# Editing a minibinder against a carboxymuconolactone decarboxylase-like protein

The target was a carboxymuconolactone decarboxylase-like domain-containing protein from Alicyclobacillus, possibly one domain of it. Its site was mostly helical, with small and aliphatic residues flanked by charged ones.

Target sequence: MDDKVRALIGMGAAFSVGALSNFEEQVKAAKEHGATVEELGEVLSIARATKLSGSMEMDSLAEERIKTNSKTELKILSTSDSACGCGPEGCC

Starting binder, 63 residues: SDEAEEVAQEIVEEVRPYFSSLKLQGKFLLLIADFLEKKGLISSKIAKVLKKKGKALIKKASS

Backbone model:
């Protein structure tokens, strides 16, 4: 596999998942192997689309898992029980 | 027999450690294969095999 191709694929994959150190290394490698600014920008556009899809999947999963576990406990925390109606010294 | 198959599989394995979702891996592979082919960075034969692998990953994830 060509080194330029490998670097472009690597930077796109790293960006898609937020692996910043790997992304920086792959961008540098891509530039060293002759990647143009246009090529780099197009790979980033692909990576942004992939990253957004991943974020949306994770958000959906998290919402489902949290809702199932925390819905019952949130009701327990909902307390409007009357305290004394008095001022600071008058709670009885 | 198929150098295109070997290259396409190498690409799939290169990105595999990044993605925890087969669906995301497949989506990324489809987009990147199209880009690489349009830029002439990979042959149309390699791009075709890579897209086939990406679609298979998405389909497997959707079952």
């Amino acid at each position: 596999m060509d080194d330029k191709v490998r670097a472009l694929i690597g930077m796109g994959a790293a960006f898609s998942v937020g692996a910043l150190s790997n992304f920086e290394e792959q961008v540098k490698a891509a530039k060293e192997h002759g990647a143009t600014v246009e090529e780099l920008g197009e790979v980033l556009s692909i990576a942004r689309a992939t990253k957004l899809s991943g974020s949306m999947e994770m958000d959906s999963l998290a919402e489902e898992r949290i809702k199932t576990n925390s819905k019952t406990e949130l009701k327990i925390l909902s307390t409007s029980d009357s305290a004394c109606g008095c001022g600071p010294e008058g709670c009885c | 027999s198929d150098e295109a198959e070997e290259v396409a599989q190498e690409i799939v394995e290169e990105v595999r450690p990044y993605f925890s979702s087969l669906k995301l891996q497949g989506k990324f592979l489809l987009l990147i294969a199209d880009f690489l082919e349009k830029k002439g960075l990979i042959s149309s034969k390699i791009a075709k095999v890579l897209k086939k692998k990406g679609k298979a990953l998405i389909k497997k994830a959707s079952s």

The binder met the site with two helices and their adjoining loops. Each mutant was compared with the baseline, the best design up to that point. All structures and binding changes were computed predictions, not observations.

## Leu24Lys and Leu31Phe

Introduced into this binder, leucine 24 to lysine and leucine 31 to phenylalanine were a large predicted setback. Leu24 had rested against target Ser53 and Gly54, whereas lysine only grazed the surface. Phe31 still met target Ile46, suggesting that lost packing at position 24 mattered more.

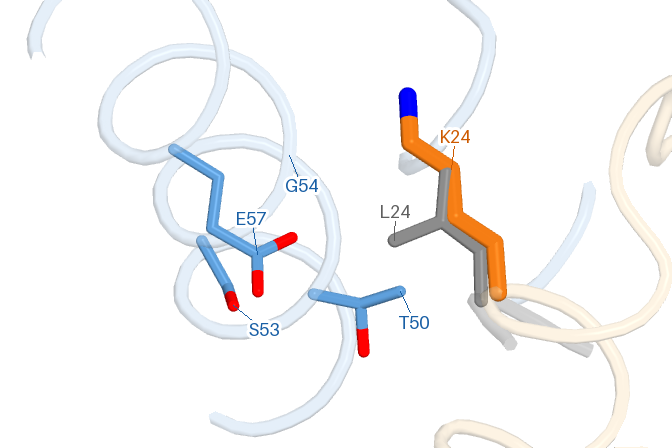
Leucine 24 to lysine, with the old side chain gray, the new one orange, and target Thr50, Ser53, Gly54 and Glu57 blue. Dashes in these pictures mark polar contacts in a single prediction; the text follows the consensus of the predictions, so the two can differ.

## Phe19Val and Phe28Trp

The mutant with phenylalanine 19 to valine and phenylalanine 28 to tryptophan was predicted to bind far less tightly. Phe19 had covered target Ala13, Ser16, Val17 and Thr50, but valine reached only Val17. Trp28 gained contacts, making the smaller loop residue the likelier cause.

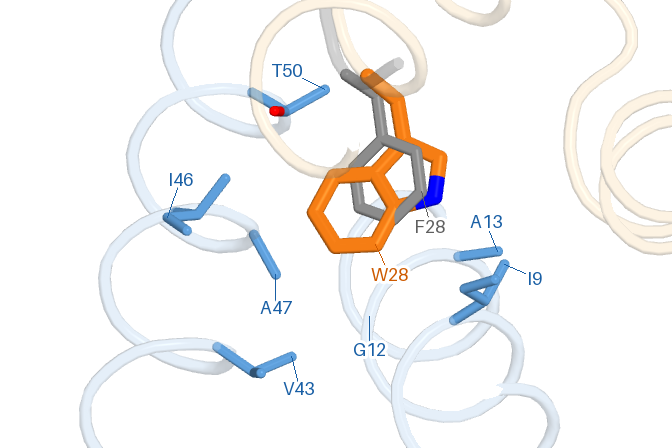
Phenylalanine 28 to tryptophan, beside target Ile9, Gly12 and Ile46.

## Tyr18Glu and Phe19Asn

Grafting tyrosine 18 to glutamate and phenylalanine 19 to asparagine onto the baseline greatly loosened its modelled grip. Both rings had covered the nonpolar patch around target Ala13 and Val17, with Tyr18 also hydrogen-bonding to target Asn22. Neither polar replacement held a lasting contact, and the binder shifted.

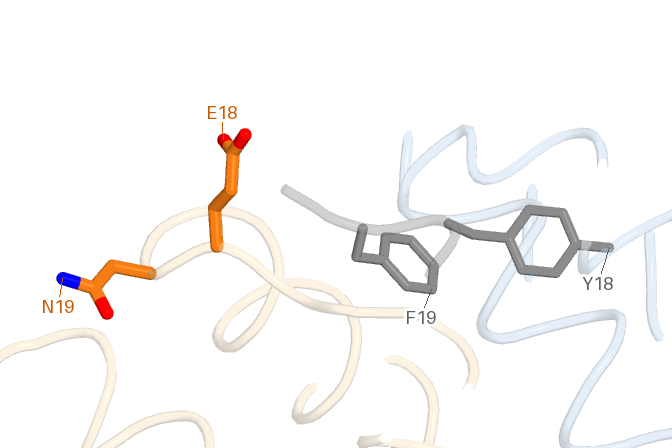
Tyrosine 18 to glutamate and phenylalanine 19 to asparagine, with the old binder overlaid on the new pose.

## Val15Leu and Phe28Ser

With valine 15 to leucine and phenylalanine 28 to serine, predicted affinity decreased sharply. Position 15 exchanged target Ala13 for Ile9. Phe28 had spanned target Gly12, Ala13, Ile46 and Thr50, and serine, which only brushed Thr50, probably left a cavity.

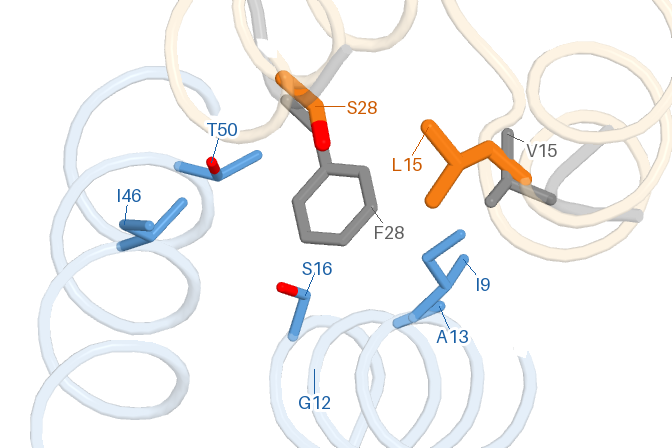
Valine 15 to leucine and phenylalanine 28 to serine, near target Ile9, Ala13 and Thr50.

## Glu10Asp and Leu31Met

The prediction for glutamate 10 to aspartate with leucine 31 to methionine was essentially no change, so the baseline stood. The shorter acid lost target Met1 and the salt bridge to Arg6, while methionine added target Ala49 and Thr50. These effects may have cancelled, or both been small.

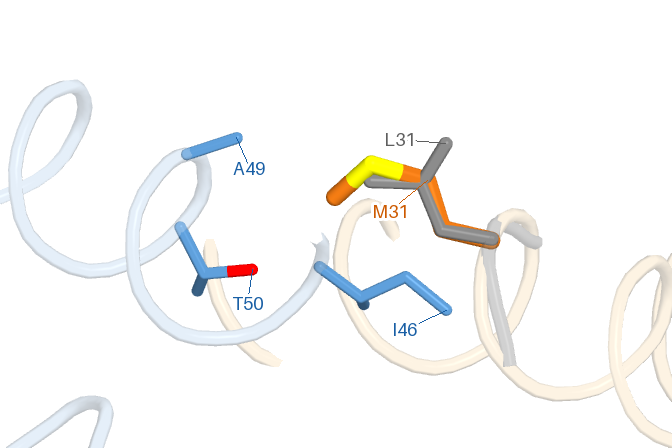
Leucine 31 to methionine, beside target Ile46, Ala49 and Thr50.

## Phe19Lys and Phe35Glu

Phenylalanine 19 to lysine with phenylalanine 35 to glutamate was a major setback for computed binding. Lys19 lost the ring's contacts, and Glu35 gave up target Glu39 and Val43 while placing negative charge beside target Glu42. Both edits plausibly contributed.

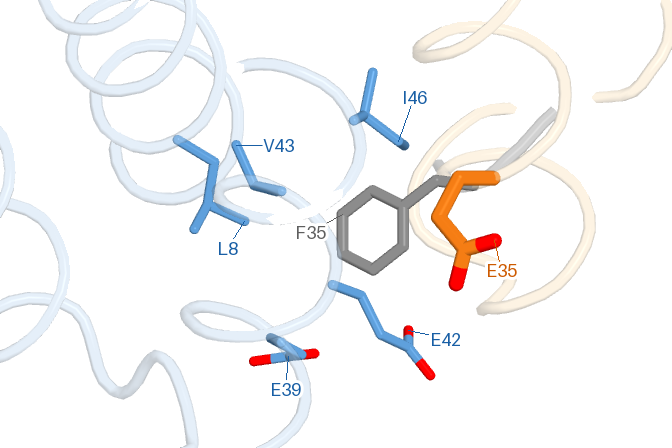
Phenylalanine 35 to glutamate, beside target Glu39, Glu42, Val43 and Ile46.

## Glu14Ile and Lys38Arg

The mutant with glutamate 14 to isoleucine and lysine 38 to arginine was predicted to bind more tightly, and became the baseline. Ile14 still lay against target Arg6, without the former salt bridge. Arg38 formed one with target Glu42, where lysine had made no stable contact. Either the added nonpolar surface or the new charge pair could have helped.

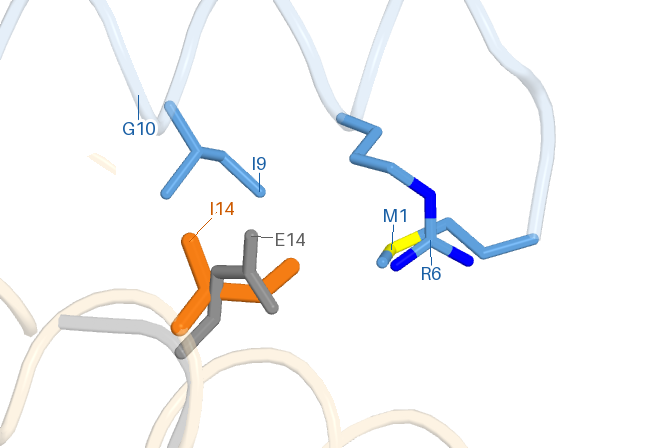
Glutamate 14 to isoleucine, near target Arg6 and Ile9.

## Leu31Lys and Leu41Met

Adding leucine 31 to lysine and leucine 41 to methionine left the modelled grip about the same, and neither was kept. Lys31 preserved contact with target Ile46, presumably through its aliphatic stem. Met41 settled against target Val5, Leu8 and Glu39, which leucine had only skimmed, without net benefit.

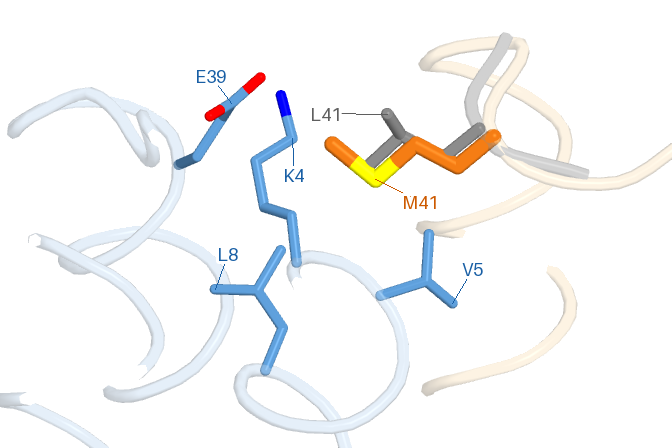
Leucine 41 to methionine, beside target Val5, Leu8 and Glu39.

## Phe19Met and Leu41Tyr

With phenylalanine 19 to methionine and leucine 41 to tyrosine, predicted affinity fell steeply. Of the ring's partners, Met19 retained only target Ala13. Tyr41 gained hydrogen bonds to target Lys4 and Glu39, which apparently could not compensate.

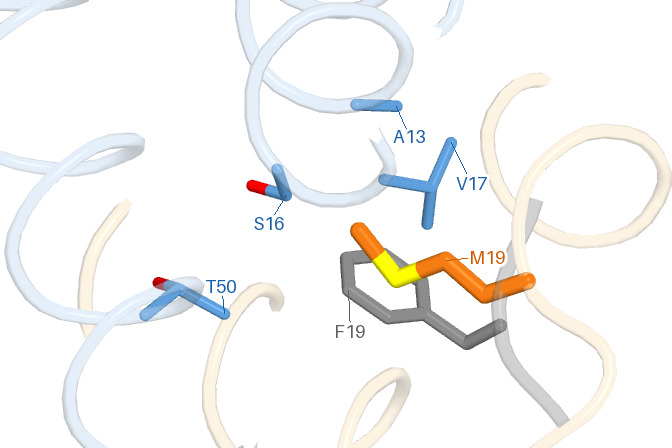
Phenylalanine 19 to methionine, near target Ala13, Ser16, Val17 and Thr50.

## Val7Met and Phe28Thr

The prediction for valine 7 to methionine with phenylalanine 28 to threonine was a large loss. Met7 made fuller contact with target Met1, but Thr28 merely grazed target Thr50. Like serine, it seemed too small to replace the ring.

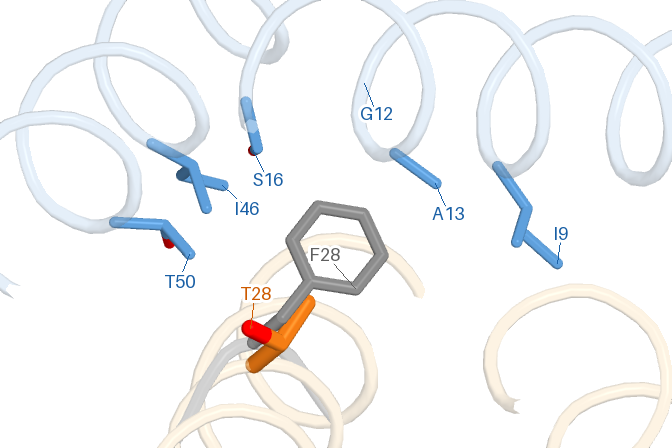
Phenylalanine 28 to threonine, near target Gly12, Ile46 and Thr50.

## Phe28Trp and Phe35Leu

Together, phenylalanine 28 to tryptophan and phenylalanine 35 to leucine were about neutral for predicted binding and were not retained. Trp28 kept the old contacts and added target Ile9 and Ala47. Leu35 lost target Glu39, and binder Arg38 lost its salt bridge. Tolerance of tryptophan here further implicated binder Val19 in the earlier loss.

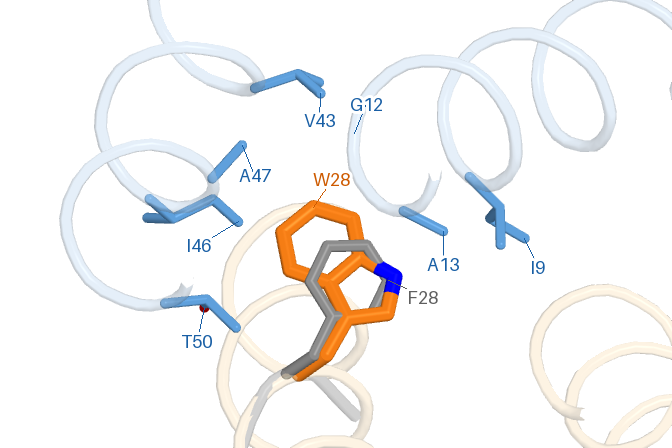
Phenylalanine 28 to tryptophan, beside target Ile9, Ile46 and Ala47.

## Phe19Met and Leu24Ser

The mutant with phenylalanine 19 to methionine and leucine 24 to serine was expected to bind much less tightly. Met19 again held only target Ala13, and Ser24 gave up leucine's packing against target Ser53 and Gly54. Either loss of coverage could have been responsible.

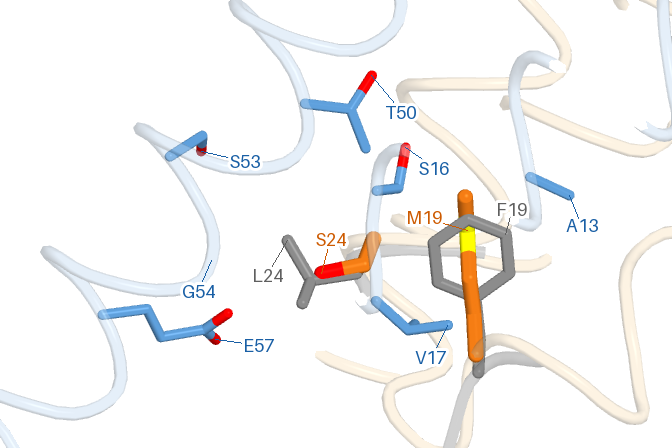
Phenylalanine 19 to methionine and leucine 24 to serine, near target Ala13, Val17 and Gly54.

## Tyr18His and Ile32Val

Grafting tyrosine 18 to histidine and isoleucine 32 to valine onto the baseline loosened its modelled grip. His18 kept the hydrogen bond to target Asn22 but lost Val17 and Ala19, while Val32 fell short of target Val43. Reduced packing was the probable cost.

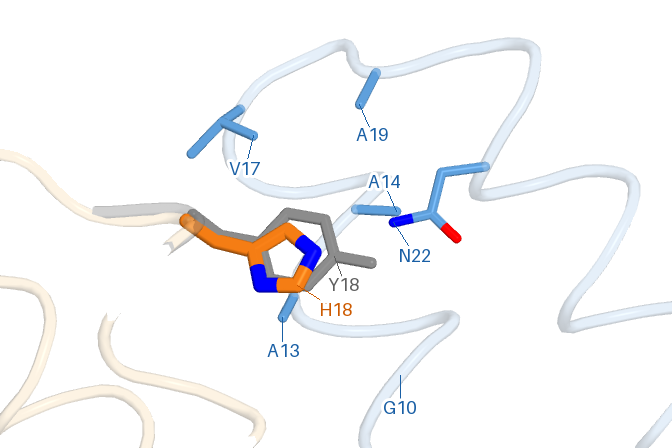
Tyrosine 18 to histidine, near target Val17, Ala19 and Asn22.

## Leu24Arg and Lys27Arg

With leucine 24 to arginine and lysine 27 to arginine, predicted affinity decreased greatly. Arg24 retained target Gly54 but lost Ser53, and position 27 remained peripheral. This small contact change hardly explained the drop, although every polar replacement of Leu24 accompanied a large loss.

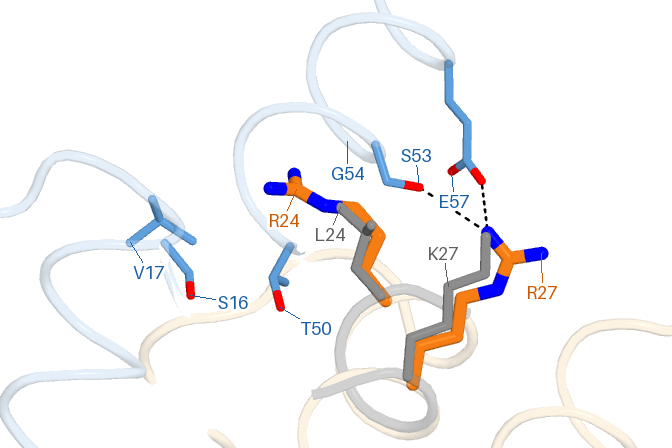
Leucine 24 and lysine 27 to arginine, near target Ser53, Gly54 and Glu57.

## Phe35Glu and Arg38Lys

The computed result for phenylalanine 35 to glutamate with arginine 38 to lysine was a loss. Glu35 again put an acid near target Glu42, while Lys38 dropped the salt bridge to it. Repulsion had probably replaced attraction at this acidic edge.

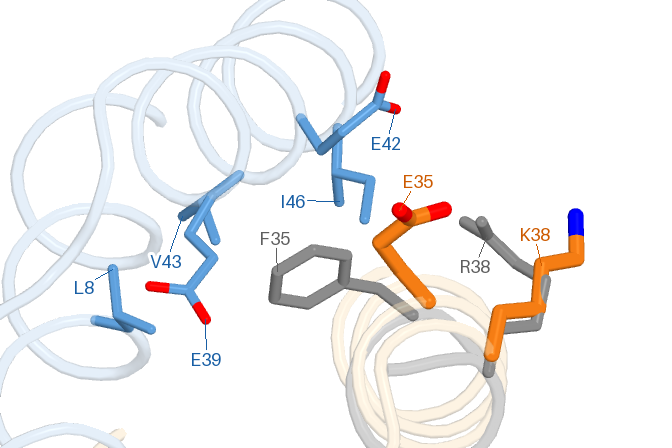
Phenylalanine 35 to glutamate and arginine 38 to lysine, near target Glu39 and Glu42.

## Val7Tyr and Ile11Trp

Valine 7 to tyrosine with isoleucine 11 to tryptophan was a severe predicted setback. Tyr7 engaged target Met1, and Trp11 added target Val5 to Met1 and Ile9, while binder Leu36 lost that valine. Crowding was possible, but the contacts gave no clear explanation.

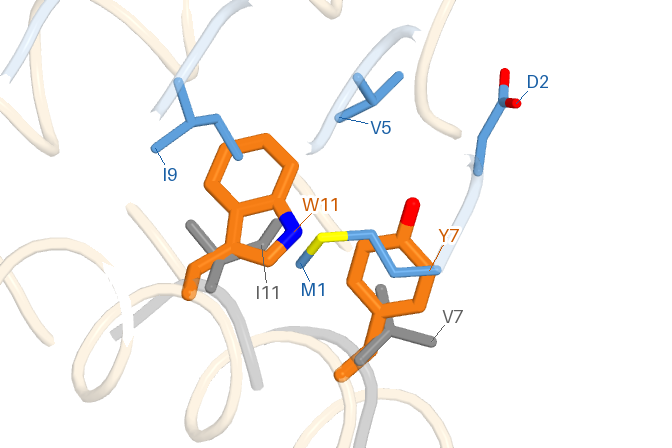
Valine 7 to tyrosine and isoleucine 11 to tryptophan, beside target Met1, Val5 and Ile9.

## Glu10Asn and Leu41Pro

The mutant with glutamate 10 to asparagine and leucine 41 to proline was predicted to bind far more weakly. Neither new residue held the target. Losing the salt bridge to target Arg6 had been tolerated with aspartate, so proline distorting the binder's loop seemed the likelier cause.

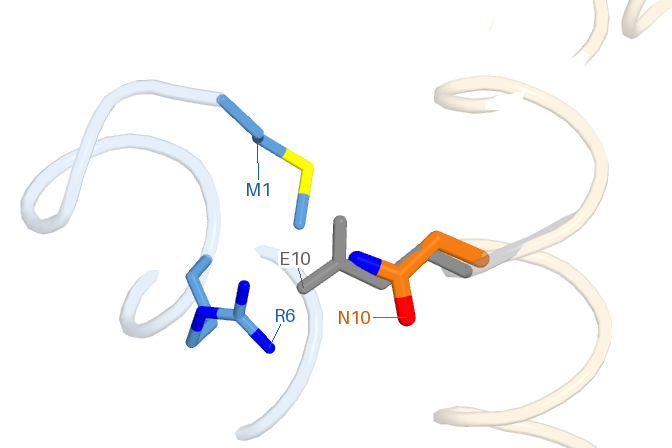
Glutamate 10 to asparagine, near target Met1 and Arg6.

## Tyr18Ile and Leu36Phe

Adding tyrosine 18 to isoleucine and leucine 36 to phenylalanine greatly weakened the modelled grip. Ile18 kept target Ala13 and Val17 but lost Ala14, Ala19 and the Asn22 hydrogen bond. Phe36 added target Leu8, so the missing tyrosine was the more evident deficit.

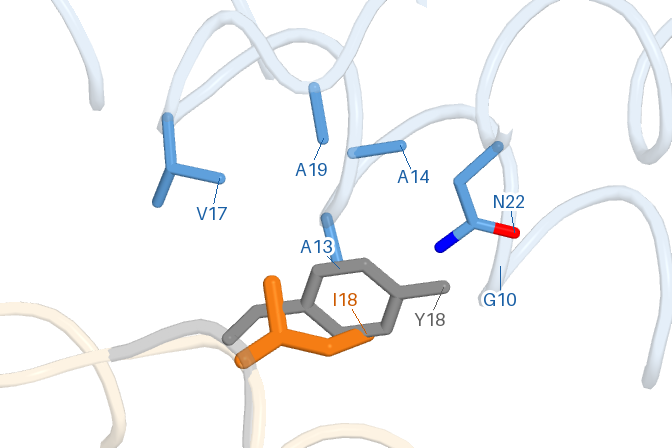
Tyrosine 18 to isoleucine, near target Ala13, Val17 and Asn22.

## Lys23Arg and Leu31Gln

With lysine 23 to arginine and leucine 31 to glutamine, predicted affinity increased, and both edits were kept. As before, position 23 only brushed target Glu57 and position 31 lay against target Ile46. Binder Lys27 gained a hydrogen bond to target Ser53, but losing mutants had shown it too, leaving the gain largely unexplained.

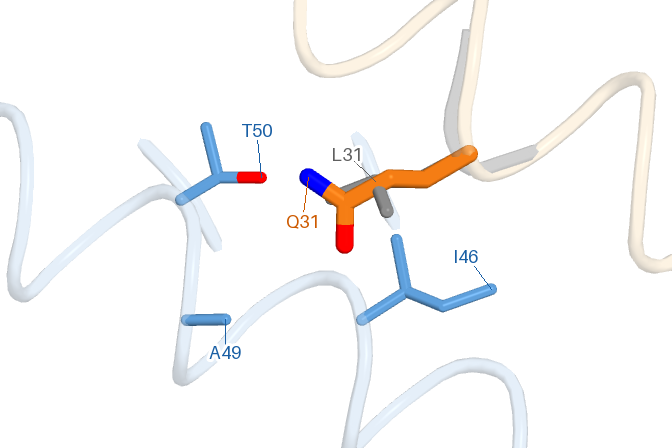
Leucine 31 to glutamine, near target Ile46, Ala49 and Thr50.

## The best design and the target's preferences

The best design combined glutamate 14 to isoleucine, lysine 23 to arginine, leucine 31 to glutamine and lysine 38 to arginine. It was predicted to bind far better than the start, with a confidently modelled interface.

Final sequence: SDEAEEVAQEIVEIVRPYFSSLRLQGKFLLQIADFLERKGLISSKIAKVLKKKGKALIKKASS

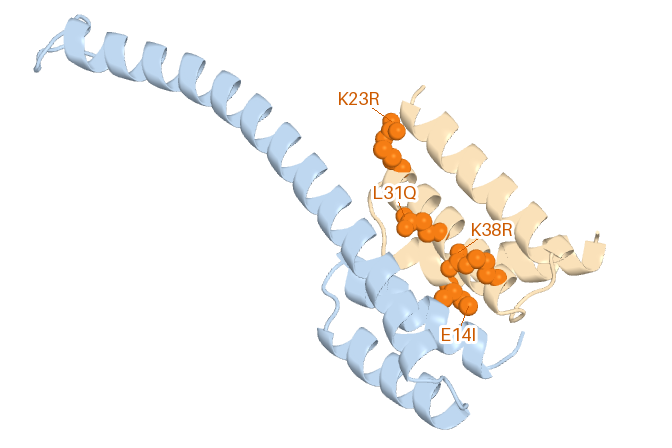
The final complex, with the target pale blue, the binder pale orange and side chains differing from the start as orange spheres.

Because edits came in pairs, preferences at single positions remained inferences. The predictions favored an aromatic core on the binder: Tyr18 reaching target Asn22, Phe19 over target Ala13 and Val17, and phenylalanine or tryptophan at position 28 against target Gly12 and Ile46. Around it they favored binder Leu24, a nonpolar residue at 35, and Ile14 together with Arg38, which paired with target Glu42. Position 31 accepted polar side chains, with glutamine favored alongside binder Arg23.

The predictions disfavored replacing the core rings with smaller or charged side chains, and putting polar residues at binder position 24, an acid at 35, bulky rings at both 7 and 11, or probably proline at 41. Extra peripheral contacts did not rescue predicted binding once core packing was lost.